Scientist: The target is a bacterial DUF4160 domain-containing protein: MPKVSEFLGISVYVYYEDHPPPHFHVVYSGDEAVILIDHLRVTRGRLPPRVFGLVLEWAFQHRLELGEVWRQAQAFEPLTRIPPLE

The starting design is a 93-residue minibinder: HPLAIAERLIRDFEEIGARPEPDFAAAVRLVRARMPSLRAVMSEYTVDAVESLVEQGEIYGKESPYYAAEYHDVLVDFLLRRNRRIARRLRAQ

Modelled complex:
Amino acid sequence: MPKVSEFLGISVYVYYEDHPPPHFHVVYSGDEAVILIDHLRVTRGRLPPRVFGLVLEWAFQHRLELGEVWRQAQAFEPLTRIPPLE
Amino acid sequence: HPLAIAERLIRDFEEIGARPEPDFAAAVRLVRARMPSLRAVMSEYTVDAVESLVEQGEIYGKESPYYAAEYHDVLVDFLLRRNRRIARRLRAQ
Repeated sequence: MPKVSEFLGISVYVYYEDHPPPHFHVVYSGDEAVILIDHLRVTRGRLPPRVFGLVLEWAFQHRLELGEVWRQAQAFEPLTRIPPLE
Repeated sequence: HPLAIAERLIRDFEEIGARPEPDFAAAVRLVRARMPSLRAVMSEYTVDAVESLVEQGEIYGKESPYYAAEYHDVLVDFLLRRNRRIARRLRAQ
């Protein structure tokens, strides 16, 4: 599974053969969520409220990098790592 | 006017966040009442994030008063951070 970032016990993944719309997966402890890149909406699963808040801040910091990693995944290119939440 | 809007939103969310007890429903009512102002100063991307926090909080806040209190804090903090950033950018122009 391609992990593209990790911070504060939170792991972020983008998969190569996923269908649109663009999304990323977040894993924290026993919780997992699928979040849309372009709209920051949770389509599957759930996260603890404070973890979700941290993920949103991270996504704001790295919006362009998330979009590029999705494009790389769709093109079957090596995925660029995204820096952690600052 | 966008600076004045952002500054008013900061005051509103500072007030709701300063209450002795977190009240998620009150925070949501404030977000909804201020949605035109939020859309005037925030990108559609940021509005989507606010709406996602509200949606998750309404669904999962029903399961526990502790979740509702946490969603209140996360929502208010998110809105303050975003609007303070917007105000700082507008002042720098």

How does it sit?

Colleague: The structures and effects here are all predicted, with no measurements behind them. The binder uses helices 3 and 4. Its Tyr45, Thr46, Ala49 and Phe78 gather around target Phe60, its Leu53 meets target Phe52 and Leu56, and its Glu70, Tyr71 and Val74 cover target Pro49. Several salt bridges accompany these contacts.

Scientist: How does the binder mutant Val74Trp compare with the start in affinity?

Colleague: It is predicted to fall short. Valine rests against target Pro49 and Arg50, whereas tryptophan leaves Pro49 and reaches Gly53. Binder Tyr71 gains a hydrogen bond, but binder Asp73 and Arg82 lose their salt bridges, suggesting that the bulky ring disturbs how helix 4 sits.

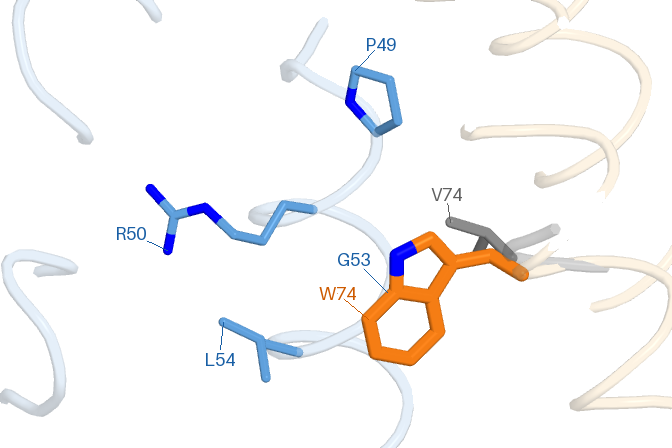
Val74Trp beside target Pro49, Arg50 and Gly53, with the old side chain gray, the new one orange and target residues blue. These views use one predicted model apiece and draw its polar contacts as dashes; the text goes by what most predictions agree on, which may be fewer bonds.

Scientist: Weaker or stronger with Ser52Asp?

Colleague: Far weaker, by prediction. Serine hydrogen-bonds to the backbone of target Leu40, and with aspartate no reliable pose emerges. A carboxylate probably cannot stand in for that hydroxyl, and is costly to bury.

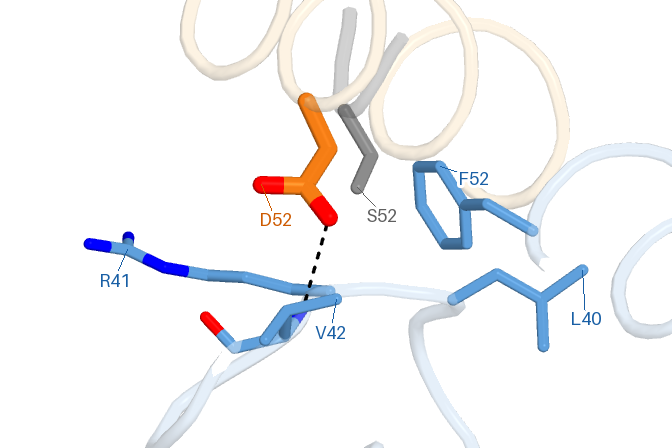
Ser52Asp near target Leu40, Arg41, Val42 and Phe52.

Scientist: Does Asp73Tyr hold the target more tightly?

Colleague: Seemingly not; its modelled grip stays similar. The salt bridge to target Arg50 goes, tyrosine finds no lasting contact, and binder Tyr45 loses a hydrogen bond. That bridge looks dispensable.

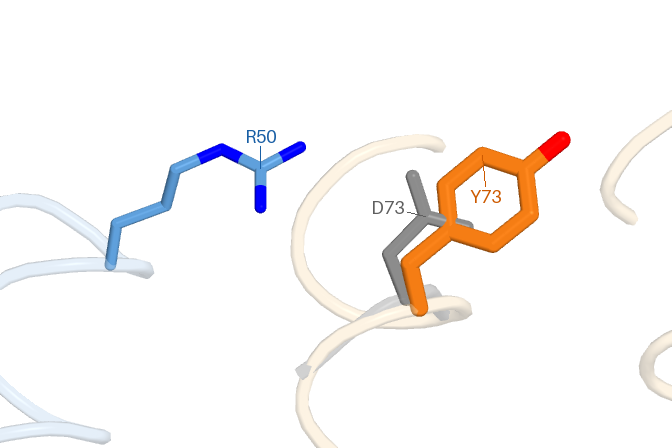
Asp73Tyr with target Arg50.

Scientist: Does Gln56Ile weaken or strengthen binding?

Colleague: It weakens predicted binding. Glutamine lies against target Val42 and Phe52, while isoleucine meets only Val42. The shorter, branched side chain apparently lacks the reach, despite being more hydrophobic.

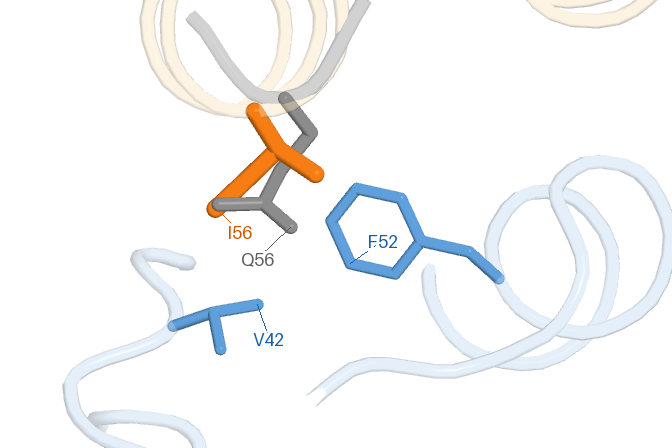
Gln56Ile beside target Val42 and Phe52.

Scientist: Would you keep Glu70Met or drop it?

Colleague: Drop it; binding is expected to suffer. Glutamate touches target Pro49 and forms a salt bridge with Arg50. Methionine touches both but has no charge, which may explain the loss.

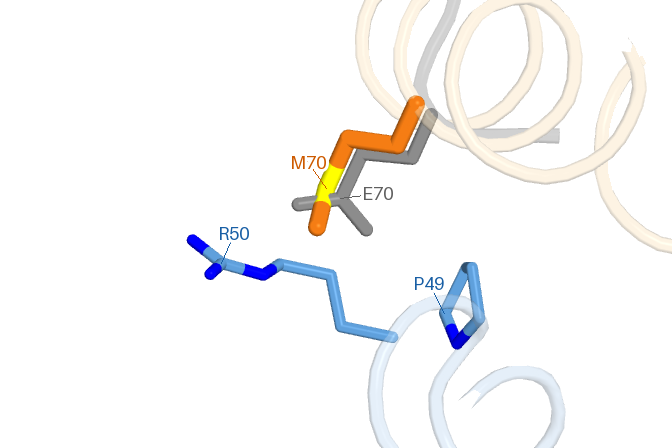
Glu70Met next to target Pro49 and Arg50.

Scientist: Does Tyr45Glu impair binding?

Colleague: Yes, severely, in the prediction. Tyrosine hydrogen-bonds to the backbone of target Ile37 and lies among Asp38, Leu40, Phe60 and Arg63. Glutamate holds none of these contacts, and its charge may be unwelcome near that partly hydrophobic, partly acidic patch.

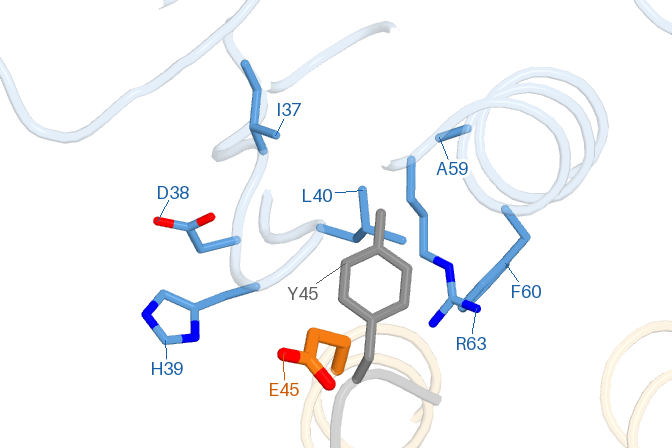
Tyr45Glu with target Ile37, Asp38, Leu40, Phe60 and Arg63.

Scientist: How does Arg82Gln compare with the running best, still the starting design?

Colleague: Their computed affinities match closely. Glutamine stays against target Phe60 but gives up the salt bridge to target Glu57. Binder Arg85 takes over that bridge, perhaps compensating, while binder Thr46 slips from Phe60.

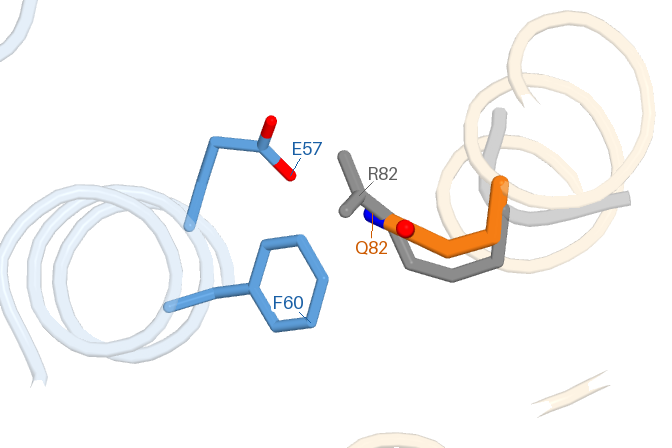
Arg82Gln beside target Glu57 and Phe60.

Scientist: And Arg82Asn, weaker or stronger?

Colleague: Stronger by prediction, so it becomes the running best. Asparagine keeps the contact with target Phe60 and trades the salt bridge to Glu57 for a hydrogen bond. Binder Arg85 again pairs with Glu57, but that also happens with glutamine, so the shorter amide's own hydrogen bond is the likelier advantage. Elsewhere on the binder, Tyr45 gains packing against target Ile37, while Thr46 and Tyr67 lose contacts.

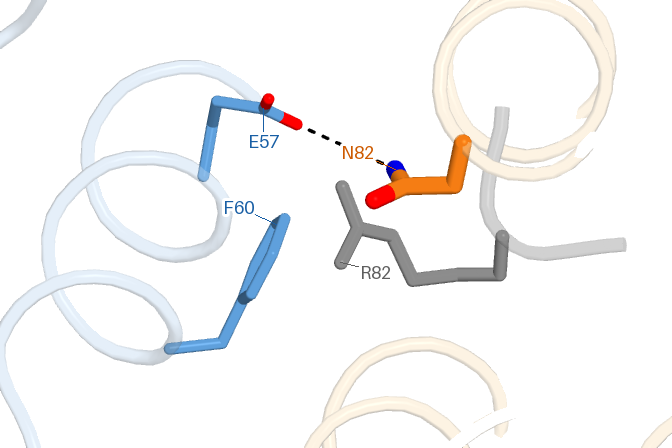
Arg82Asn beside target Glu57 and Phe60.

Scientist: With Asn82 in place, does Glu70Leu tighten the hold?

Colleague: Seemingly not; the predicted grip loosens sharply. Glutamate sits against target Pro49, whereas the leucine mutant cannot be placed with confidence. Glutamate shows no salt bridge in this running best, so the contacts do not explain so large a drop.

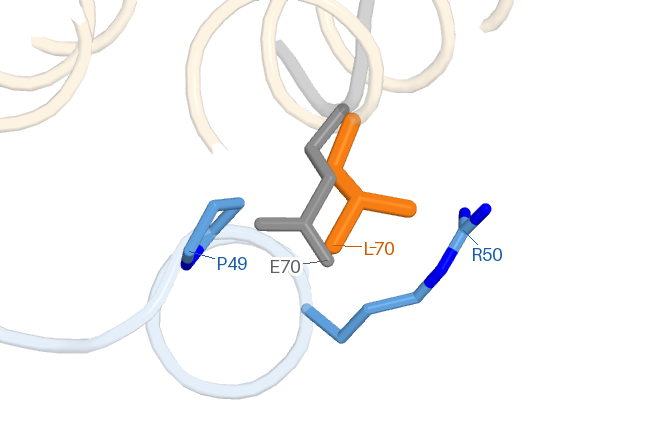
Glu70Leu near target Pro49 and Arg50.

Scientist: Does Thr46Ala weaken binding or strengthen it?

Colleague: It greatly strengthens modelled binding and joins Asn82 in the running best. Threonine only grazes target Phe60, while alanine settles against the ring. A small, helix-favoring side chain plausibly lets helix 3 fit more snugly. Binder Glu51 and Ser52 also pick up target Arg41, though binder Tyr45 leaves target Asp38.

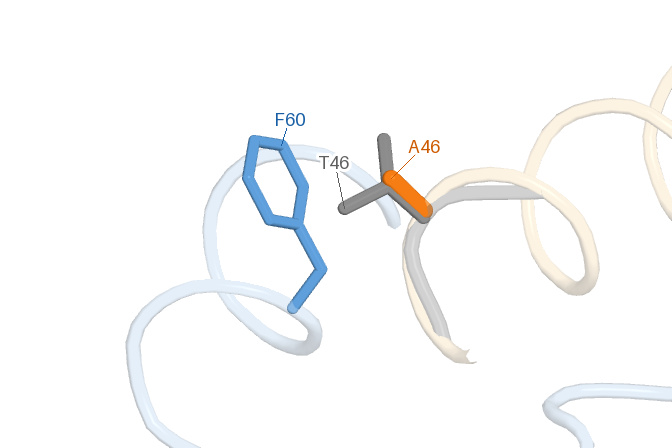
Thr46Ala next to target Phe60.

Scientist: Is Asp48Tyr a replacement to keep or drop?

Colleague: Either way; predicted binding hardly shifts, so aspartate stays. Tyrosine retains the contact with target His39 and adds Asp38, but the binder loses contacts with target Ile37 and Arg41. The changes may cancel.

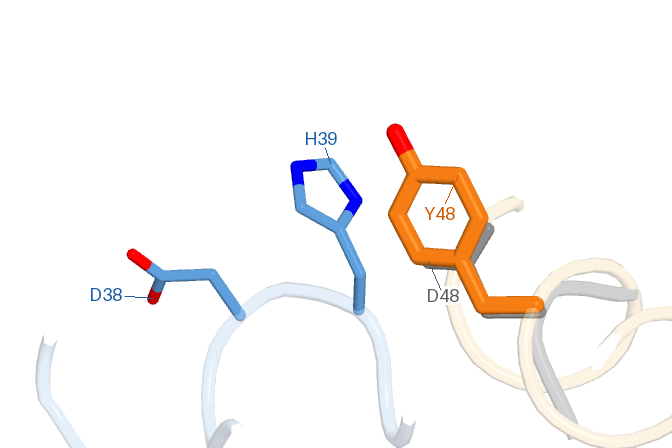
Asp48Tyr beside target Asp38 and His39.

Scientist: Does Glu55Gln impair binding?

Colleague: No, computed binding is left intact. Glutamate forms a salt bridge with target Arg41, which glutamine merely brushes. Binder Glu51 loses its bridge there too, while binder Asp48 gains a hydrogen bond to target His39. Pairing with Arg41 seems to contribute little.

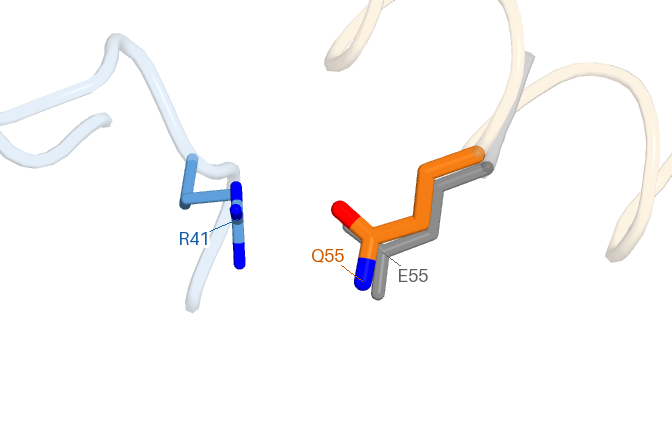
Glu55Gln with target Arg41.

Scientist: How does the Arg85Leu mutant compare with the running best?

Colleague: It is a close match in predicted affinity. The salt bridge to target Glu57 disappears and leucine finds no regular partner, further suggesting that this bridge is not why Arg82Asn helps.

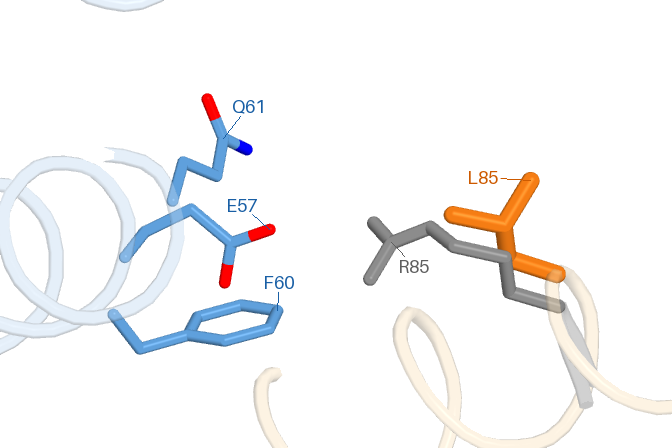
Arg85Leu with target Glu57, Phe60 and Gln61.

Scientist: Weaker or stronger with Glu70Tyr?

Colleague: Much weaker, as modelled. Glutamate here touches target Pro49 and pairs with Arg50. Tyrosine keeps Pro49, reaches target Phe52 and hydrogen-bonds to the backbone of target Leu47, but the salt bridge goes and the binder shifts. Binder Tyr45 leaves target Ile37 and Leu40, and binder Asp48 and Ser52 move onto target Phe60. The local gains seem to cost the wider fit.

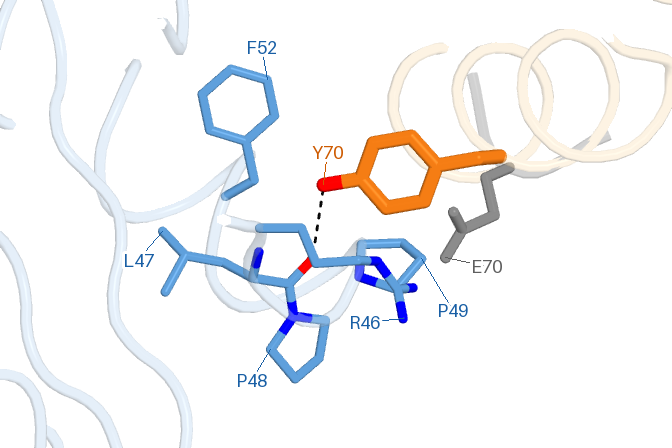
Glu70Tyr near target Leu47, Pro49 and Phe52, with the old binder overlaid on the new pose.

Scientist: Does the Tyr45Gly mutant hold on more tightly?

Colleague: The predictions say yes, and it becomes the running best. Tyrosine's hydrogen bond and broad packing vanish, leaving glycine just skimming target Leu40 and Phe60. Binder Ser52 now meets target Leu56, while it and binder Glu51 lose target Arg41. The contacts do not readily explain the gain, though removing bulk might let helix 3 settle. Since the ring is dispensable here, the trouble with Tyr45Glu probably lies in what glutamate brings.

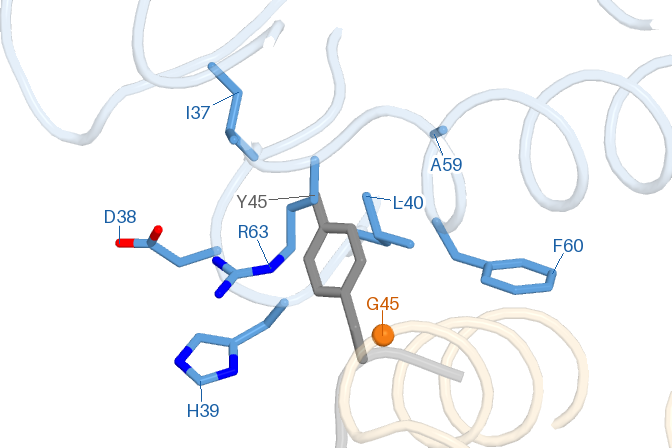
Tyr45Gly with target Ile37, Leu40, Ala59, Phe60 and Arg63.

Scientist: Does Ser43His weaken or strengthen that design's binding?

Colleague: Neither; it is predicted to hold steady. This is a loop position, and both side chains make only glancing contact with target Phe60.

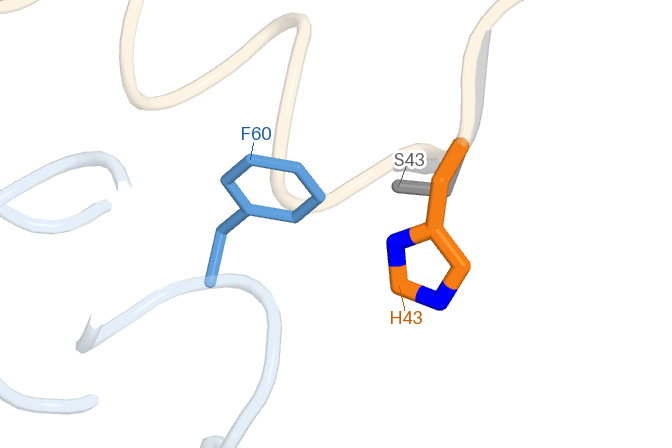
Ser43His with target Phe60.

Scientist: Would you keep or drop Glu55Arg?

Colleague: Either would do; expected binding is about the same, and glutamate stays. Arginine lies against target Arg41, putting like charges together where there was a salt bridge. Water may screen this spot, which would also fit its tolerance of glutamine.

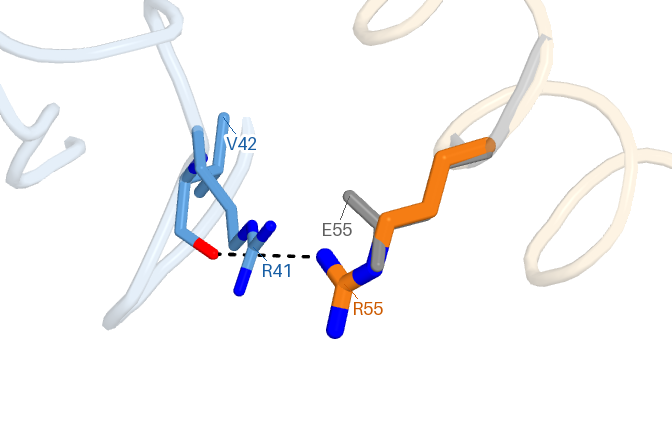
Glu55Arg near target Arg41 and Val42.

Scientist: Is binding impaired by Arg85Ala?

Colleague: No, it remains intact in the prediction. Alanine loses the bridge to target Glu57 and makes no persistent contact, just as leucine does.

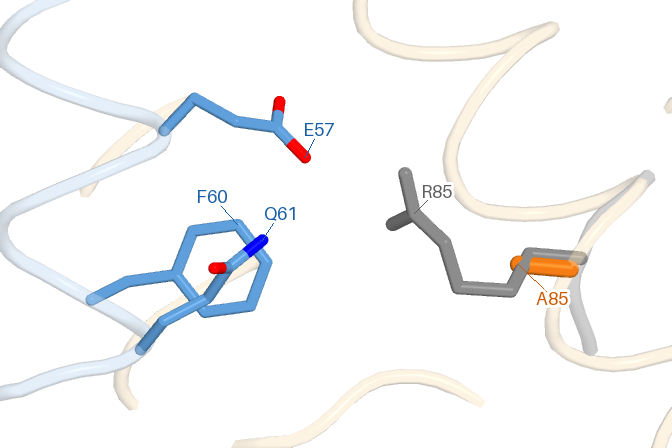
Arg85Ala with target Glu57, Phe60 and Gln61.

Scientist: How does Asn83Leu compare with the running best in affinity?

Colleague: They are predicted to be nearly level. Although the position is on helix 4, neither side chain steadily engages the target.

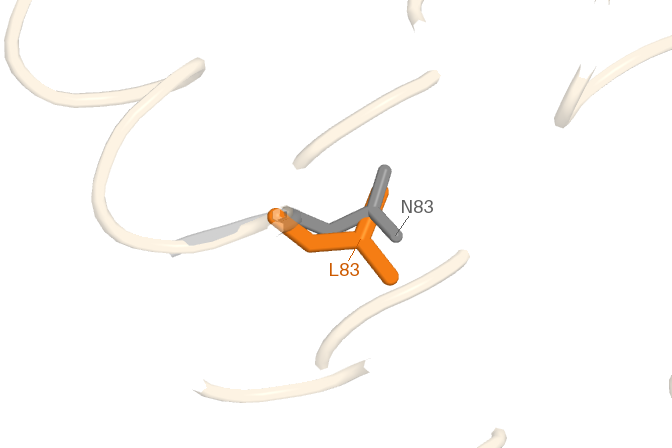
Asn83Leu, with no target residue close enough to draw.

Scientist: Which design comes out best overall?

Colleague: The one carrying Tyr45Gly, Thr46Ala and Arg82Asn. It has a confidently modelled interface and is predicted to bind far better than the start: HPLAIAERLIRDFEEIGARPEPDFAAAVRLVRARMPSLRAVMSEGAVDAVESLVEQGEIYGKESPYYAAEYHDVLVDFLLRNNRRIARRLRAQ

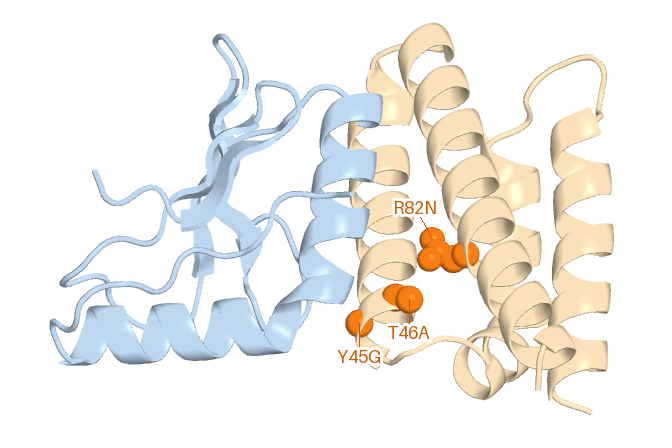
The final complex, with the target pale blue, the binder pale orange and side chains that differ from the start as orange spheres.

Scientist: So what does this target want from a binder?

Colleague: The predictions favor a close fit over target Phe52, Leu56 and Phe60. On the binder, that means small residues at 45 and 46, glycine and alanine here, and asparagine at 82, touching Phe60 while hydrogen-bonding to target Glu57. Binder Ala49, Leu53 and Phe78 supply hydrophobic cover, although no mutant tests them.

They also favor keeping binder Ser52 for its hydrogen bond to the target backbone, Gln56 for its reach, and compact Val74 and acidic Glu70 against target Pro49 and Arg50. They argue against acidic residues at binder positions 45 and 52, a large ring at 74, and hydrophobic or aromatic replacements at 70. The salt bridges from binder positions 55, 73 and 85 each appear optional, so those positions leave the most room for change.